Researcher: The target is an RNA polymerase sigma subunit from Paenibacillus: MENELQVLMNNYNCVENTFIHKLSEESFFDFPSFWDYYNSVRVVIKETIDKPLDREISRAISFTHAKILEHIIWEYSDNNLGQIKNFPFDKLHLIIERLSFLVDGYFQGYLIDESNFDEELQNPLFNENV

The starting binder is a nanobody: QVQLVESGGGLVQPGGSLRLSCAASGIDLDHTLVGWYRQAPGKQRELVARSISREFPKYADSVKGRFTISRDNDKSTVYLQMNSLKPEDTAVYYCNIKSILVDAPDKQDSWGQGTQVTVSS

Predicted complex (target, then binder):
Amino acid sequence: MENELQVLMNNYNCVENTFIHKLSEESFFDFPSFWDYYNSVRVVIKETIDKPLDREISRAISFTHAKILEHIIWEYSDNNLGQIKNFPFDKLHLIIERLSFLVDGYFQGYLIDESNFDEELQNPLFNENV
Amino acid sequence: QVQLVESGGGLVQPGGSLRLSCAASGIDLDHTLVGWYRQAPGKQRELVARSISREFPKYADSVKGRFTISRDNDKSTVYLQMNSLKPEDTAVYYCNIKSILVDAPDKQDSWGQGTQVTVSS
Repeated sequence: MENELQVLMNNYNCVENTFIHKLSEESFFDFPSFWDYYNSVRVVIKETIDKPLDREISRAISFTHAKILEHIIWEYSDNNLGQIKNFPFDKLHLIIERLSFLVDGYFQGYLIDESNFDEELQNPLFNENV
Repeated sequence: QVQLVESGGGLVQPGGSLRLSCAASGIDLDHTLVGWYRQAPGKQRELVARSISREFPKYADSVKGRFTISRDNDKSTVYLQMNSLKPEDTAVYYCNIKSILVDAPDKQDSWGQGTQVTVSS
């Protein structure tokens, strides 16, 4: 968990080479770092599911989620369309769905089995042809 | 024990509408994948609609824009609204409910016995 918690905190702090840094500072939607973030948060949830909520982890998850949503909203504004390179317009609803369950899962104490999500967006950690 | 009871099937003319219901007992619909499948004679069972969230249900291409899956978790009921029905929609329709949690005590699918939908002029 210590590595995964560091990935979460580095995204929250917009550290270089994180998904958030690439999204915010480099205007690029990088799928490998998105999945590194997403899967790291899944590990944090799994390791903390039976523990009281930690204020710092809760803040990092909530504000990182909000930052991602802010960039999505900005891409659909009338005066800023198309500013993020590699932006996944055709799969955005699947990304939003995953992130919503991730955040709710942290606060409610559950984890979704990735095989139940739409195969059009496949988590490479759980990538099976089914 | 999980039990699913489908209802609302019947005979309808092309262009008509039907609303299927699936009453679930023994399971909390929170954190479930709910789905409707259908099987025509001599064909394999196929996905019609499924949902793990209300915002982004998935539909078979053949029913998009005509069918709507919904659920009422407080009533433990899943619905399929079928509009603009065509003879090709004739099949037995099955409700399916599955826990989506990694720690679920029962990870096996639950199925109903099906309800017949016949679209004929």

How does it sit?

Modeller: All structures and binding outcomes here are computed, not measured. Numbering is sequential along each chain. In the binder's CDR2, Ile52, Ser53 and Phe56 meet the target helix bearing His93, Glu97 and Phe101, while Lys58 pairs with target Asp118. CDR3 hydrogen-bonds backbone to backbone with target Leu111 and Asp113, and binder His31 and Leu101 rest against target Tyr110.

Researcher: Are the binder mutations Lys58→Tyr and Ile100→Trp likely to reinforce the interaction?

Modeller: No, they are predicted to undermine it severely, leaving no reliable pose. Tyrosine gives up the salt bridge to target Asp118, and tryptophan may crowd target Ile112 and Asn116. Either could be responsible.

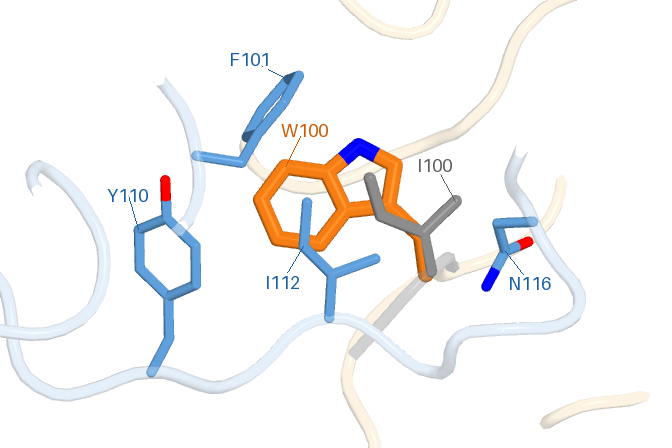
Ile100→Trp, with the old side chain gray, the new one orange, and target Phe101, Tyr110, Ile112 and Asn116 blue. The close-ups each come from a single predicted structure, whose polar contacts are dashed; a bond that most other predictions lack is treated as absent in the text.

Researcher: Is Ser53→Asp with Lys58→Pro a gain or a loss, in your view?

Modeller: A large predicted loss, with no dependable placement. Aspartate puts a negative charge beside serine's hydrogen-bond partner, target Glu97, while proline removes the salt bridge and may distort the backbone.

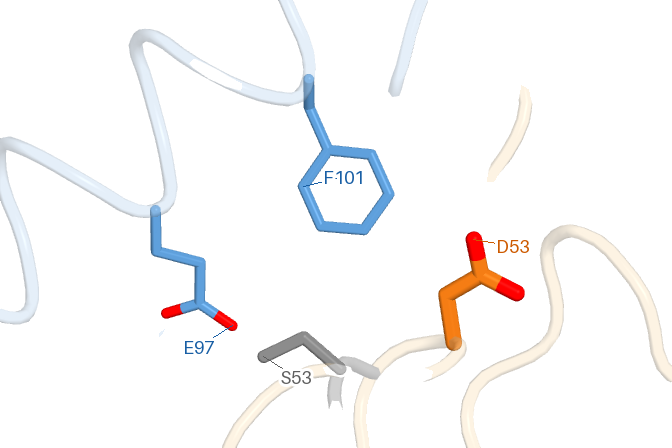
Ser53→Asp, overlaid on the parent pose, with target Glu97 and Phe101.

Researcher: Does the variant with His31→Tyr and Ile100→Pro gain or lose affinity?

Modeller: Neither; predicted affinity is roughly conserved. Both positions keep their contacts, tyrosine adds a hydrogen bond to target Asp104, and proline's backbone adds one to target Asn116. The extra contacts bring no evident benefit, so the starting design remains the parent sequence.

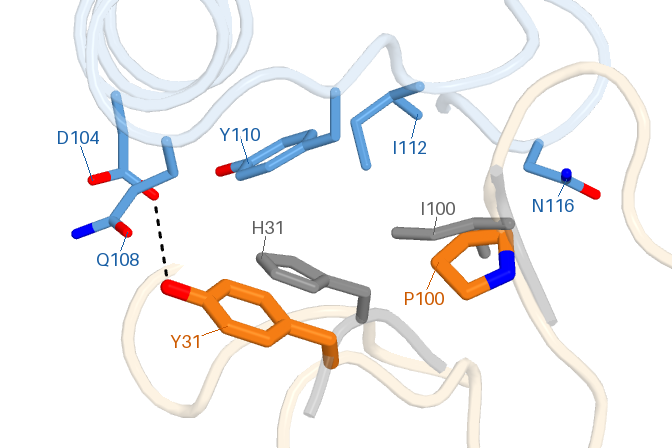
His31→Tyr and Ile100→Pro, with target Asp104, Tyr110, Ile112 and Asn116.

Researcher: Gain, loss or no change from Phe56→Ala?

Modeller: A large computed loss, and the pose becomes uncertain. The ring lies against target His93, and a methyl group probably cannot cover that surface.

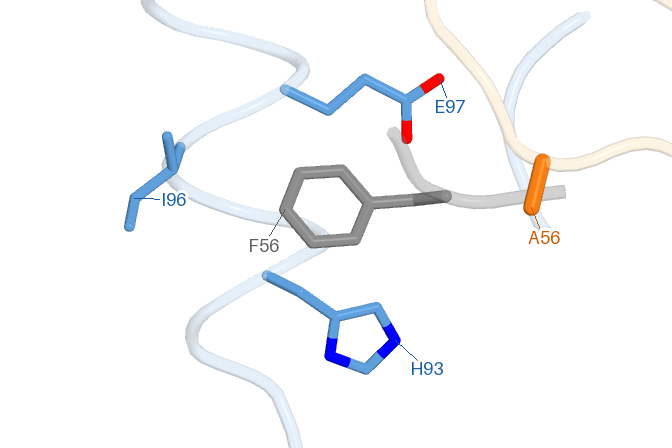
Phe56→Ala, with target His93, Ile96 and Glu97.

Researcher: I only have budget for variants that improve binding. Does Ile52→Trp qualify?

Modeller: It doesn't; predicted binding falls sharply, without a convincing pose. Isoleucine nestles against target Phe101 and Phe117, where an indole may be too bulky despite being hydrophobic.

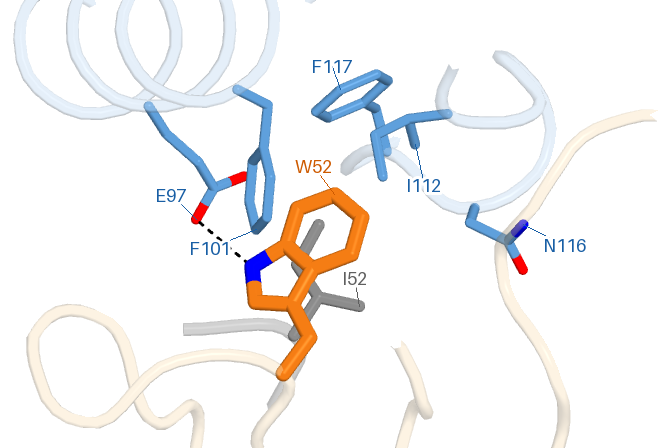
Ile52→Trp, with target Glu97, Phe101 and Phe117.

Researcher: Briefly, how do Asp28→Thr and Leu33→Arg change binding?

Modeller: They boost predicted binding, and both enter the parent sequence. The contacts don't explain why: position 28 has no lasting partner before or after, arginine only grazes target Ser115 and Asn116, and binder Lys98 loses its hydrogen bond to that asparagine.

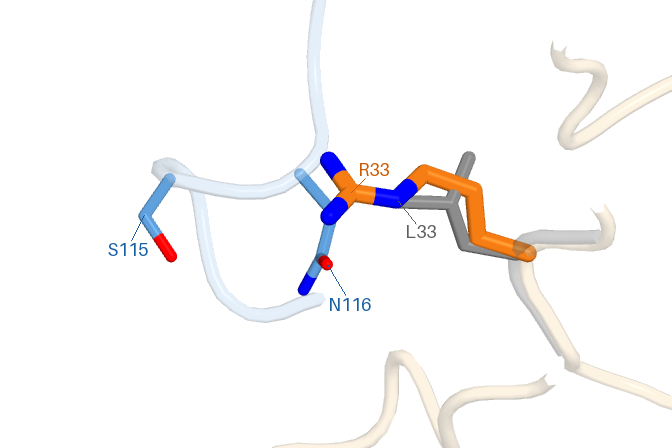
Leu33→Arg, with target Ser115 and Asn116.

Researcher: Is Lys98→Arg likely to reinforce the interaction?

Modeller: Yes, reinforcement is predicted, and Arg98 is carried forward. Where lysine now only brushes target Asn116, arginine restores the hydrogen bond. Its longer reach and multiple donors may make that bond easier to maintain.

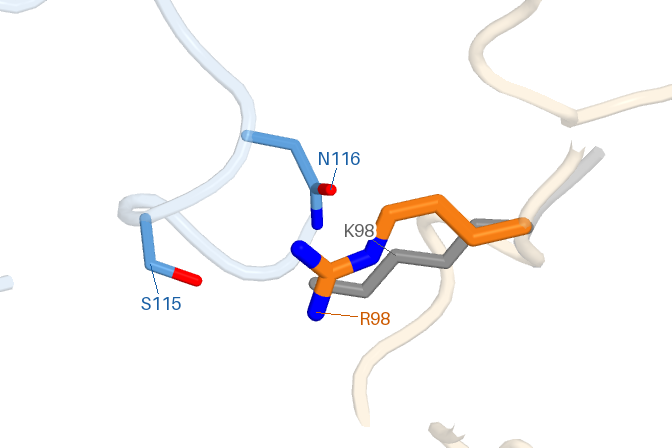
Lys98→Arg, with target Ser115 and Asn116.

Researcher: Would you call Ile52→Leu a gain or a loss?

Modeller: A wash in the prediction, so isoleucine stays. Leucine loses contact with target Glu97 but still meets target Phe101 and Phe117, suggesting that a similarly sized aliphatic group suffices.

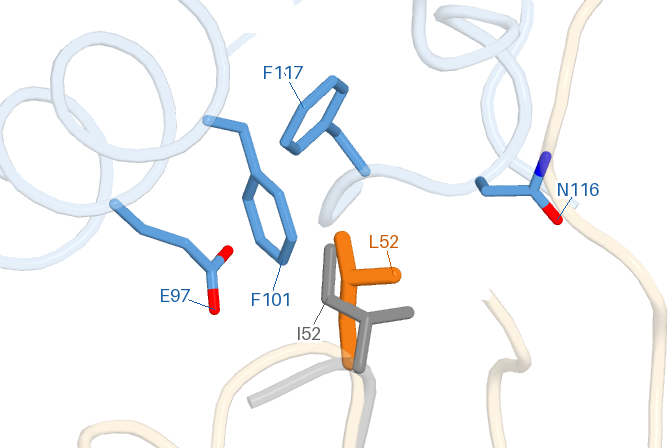
Ile52→Leu, with target Glu97, Phe101 and Phe117.

Researcher: Does Phe56→Gln with Arg98→Lys gain or lose affinity against the parent sequence?

Modeller: It loses much of its predicted affinity. Glutamine retains target His93 and Glu97 but misses the hydrophobic Ile96. Binder position 98 loses its hydrogen bond, and binder Lys58 its salt bridge to target Asp118. Undoing Arg98 probably explains part of the drop.

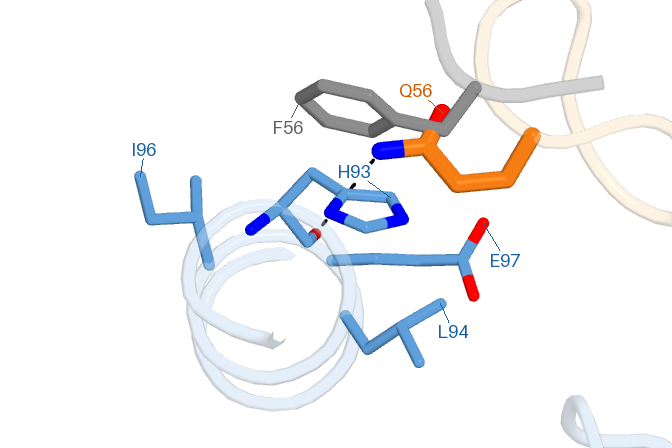
Phe56→Gln, with target His93, Leu94, Ile96 and Glu97.

Researcher: Gain, loss or no change from Ile52→Arg?

Modeller: A heavy predicted loss, with no trustworthy pose. A long, charged side chain presumably fits poorly where isoleucine meets target Phe101 and Phe117.

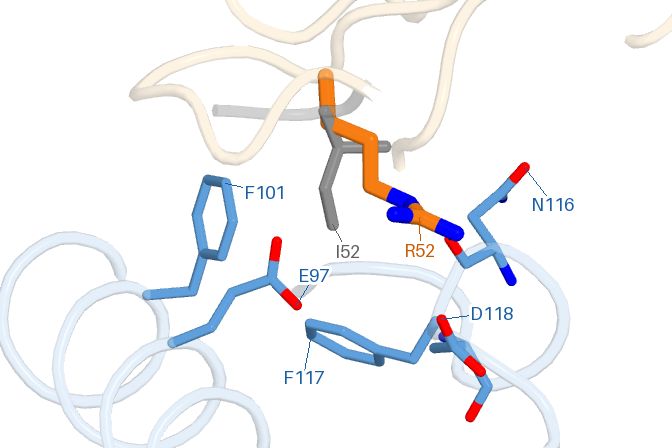
Ile52→Arg, with target Glu97, Phe101, Phe117 and Asp118.

Researcher: Does Arg98→Lys with Leu101→Asn qualify for my budget?

Modeller: It doesn't; modelled binding drops steeply. Leucine's packing against target Tyr110 gives way to glancing contacts along that loop. Lysine keeps the hydrogen bond to target Asn116 this time, so lost packing is a plausible cause, though both mutations may contribute.

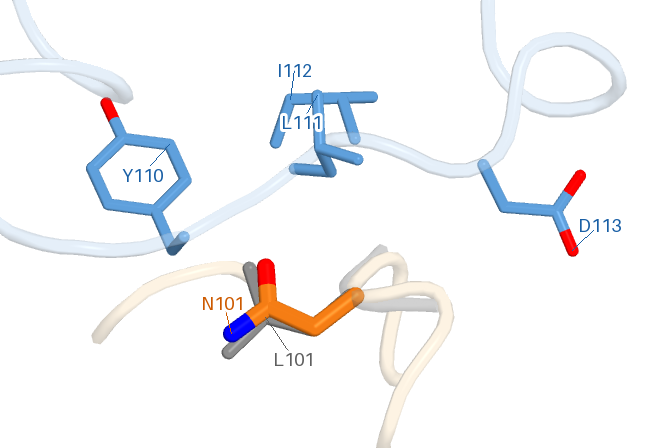
Leu101→Asn, with target Tyr110, Leu111, Ile112 and Asp113.

Researcher: What do Arg33→Val and Arg50→Tyr do to binding?

Modeller: They are predicted to erode it badly, leaving the pose unresolved. Binder Arg50 forms a salt bridge with target Glu119 that tyrosine cannot replace. Removing two positive charges near this acidic stretch may be the problem, but their shares are unknown.

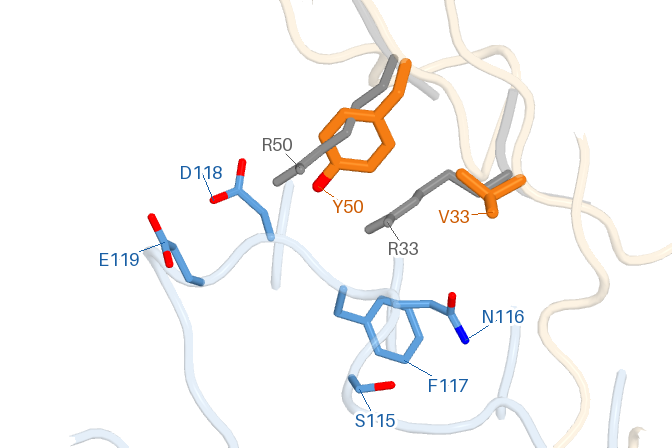
Arg33→Val and Arg50→Tyr, with target Ser115 through Glu119.

Researcher: Is the interaction likely to be reinforced by Arg33→Phe?

Modeller: No, it is expected to weaken, although binder His31 gains a hydrogen bond to target Tyr110. Both side chains merely skim target Asn116, so the missing charge may matter more than direct contact.

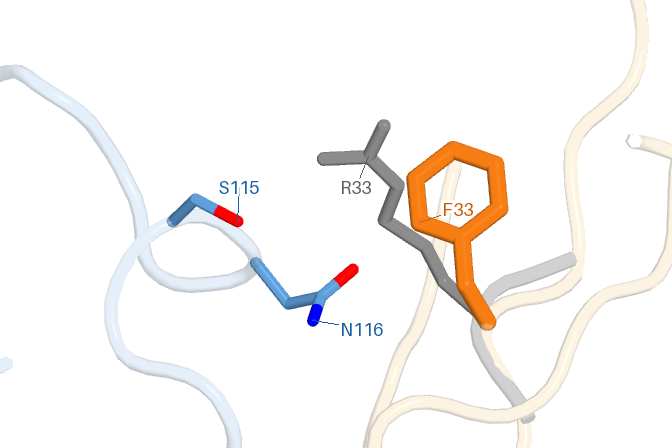
Arg33→Phe, with target Ser115 and Asn116.

Researcher: Do you see Leu101→Gly as a gain or a loss?

Modeller: A loss, as modelled. Glycine's backbone hydrogen-bonds to target Tyr110, and that of binder Ile100 to target Asn116, but these apparently cannot replace leucine's packing on the tyrosine.

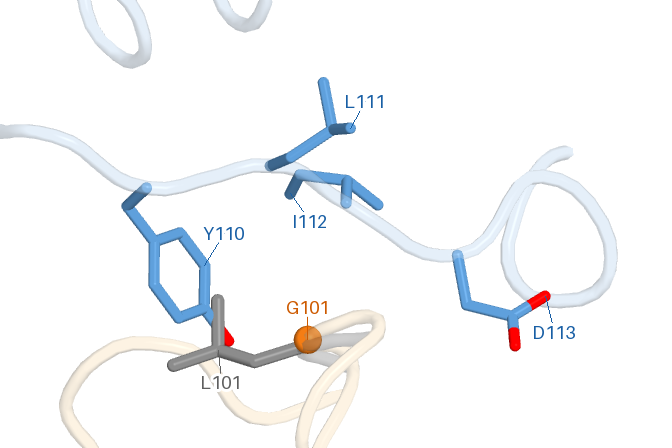
Leu101→Gly, with target Tyr110 through Asp113.

Researcher: Does the Arg33→Leu variant gain or lose affinity?

Modeller: It loses predicted affinity. Leucine hardly reaches target Asn116, and binder Ile52 trades contact with target Glu97 for that asparagine. This lone reversion suggests that Arg33 contributes to the earlier paired gain.

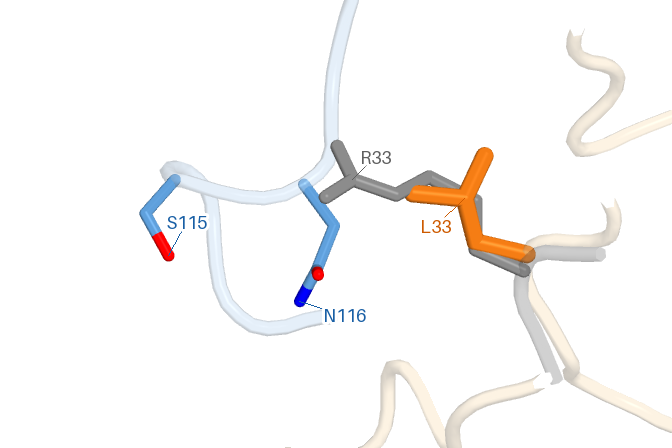
Arg33→Leu, with target Ser115 and Asn116.

Researcher: Gain, loss or no change from Ser53→Phe?

Modeller: A large predicted loss, with no settled pose. Phenylalanine cannot donate serine's hydrogen bond to target Glu97 and may be too big beside target Phe101.

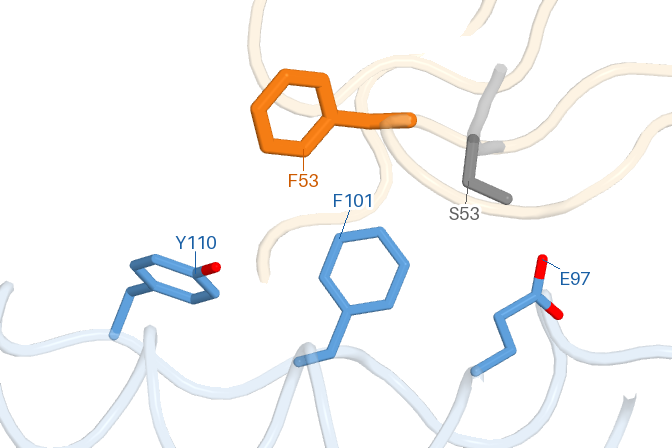
Ser53→Phe, overlaid on the parent pose, with target Glu97, Phe101 and Tyr110.

Researcher: Does Ser53→Ile earn a place in my budget?

Modeller: It doesn't; computed binding goes far down. Isoleucine still touches target Phe101, but the hydrogen bond to target Glu97 disappears, and binder Ile52 and Phe56 each lose a packing partner. The site seems to need a small, neutral donor.

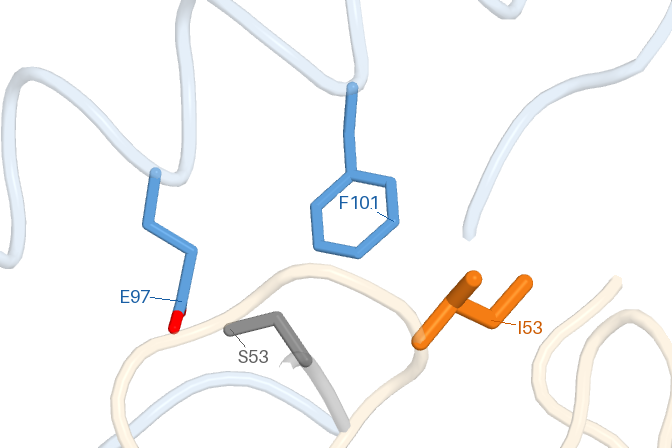
Ser53→Ile, with target Glu97 and Phe101.

Researcher: Briefly, how does Ser99→Thr change binding?

Modeller: It boosts predicted binding and is kept. Either residue only brushes target Asn116, so contacts offer no explanation. Threonine's branching might steady the CDR3 backbone.

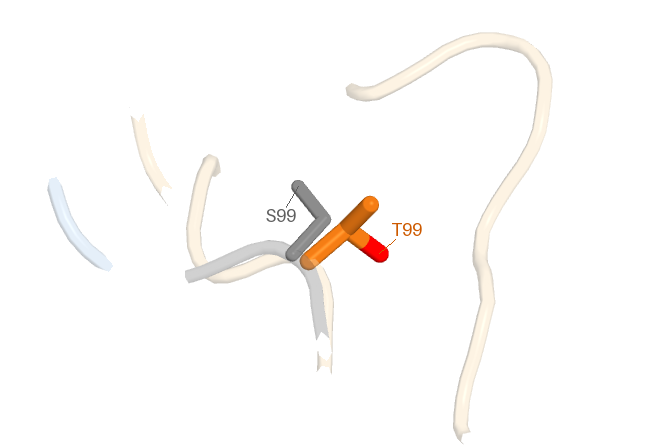
Ser99→Thr, with no target residue close enough to draw.

Researcher: Which design is best overall?

Modeller: The one carrying Asp28→Thr, Leu33→Arg, Lys98→Arg and Ser99→Thr: QVQLVESGGGLVQPGGSLRLSCAASGITLDHTRVGWYRQAPGKQRELVARSISREFPKYADSVKGRFTISRDNDKSTVYLQMNSLKPEDTAVYYCNIRTILVDAPDKQDSWGQGTQVTVSS

It is predicted to bind far better than the starting design, with a confidently modelled interface in which binder Arg33 hydrogen-bonds to the backbone of target Asn116.

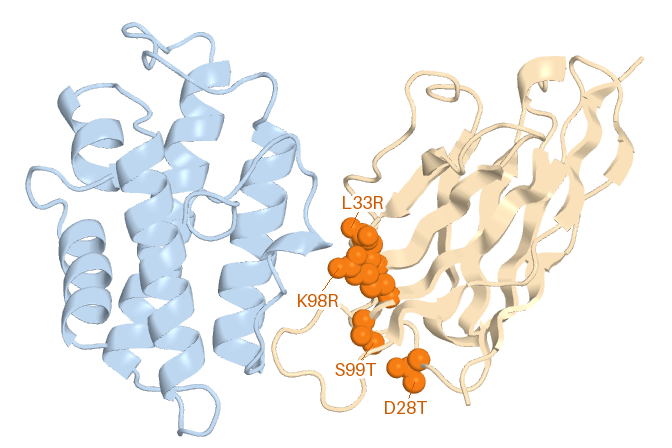
The final complex, with the target pale blue, the binder pale orange, and side chains differing from the start as orange spheres.

Researcher: What does this target want from a binder?

Modeller: In CDR2, the predictions favor a medium aliphatic residue at 52 against target Phe101 and Phe117, serine at 53 for target Glu97, and phenylalanine at 56 over target His93 and Ile96. In CDR3, they favor leucine at 101 against target Tyr110, with positions 100 and 102 pairing with the target backbone, and threonine at 99 for reasons that remain unclear.

They also favor arginines at binder positions 33 and 98 around target Asn116. Binder Arg50 and Lys58 look worth keeping opposite target Asp118 to Glu120, although that evidence comes from paired mutations. Avoid bulk or charge at binder position 52, hydrophobic replacements at 33 or 53, and trimming the side chains at 56 or 101.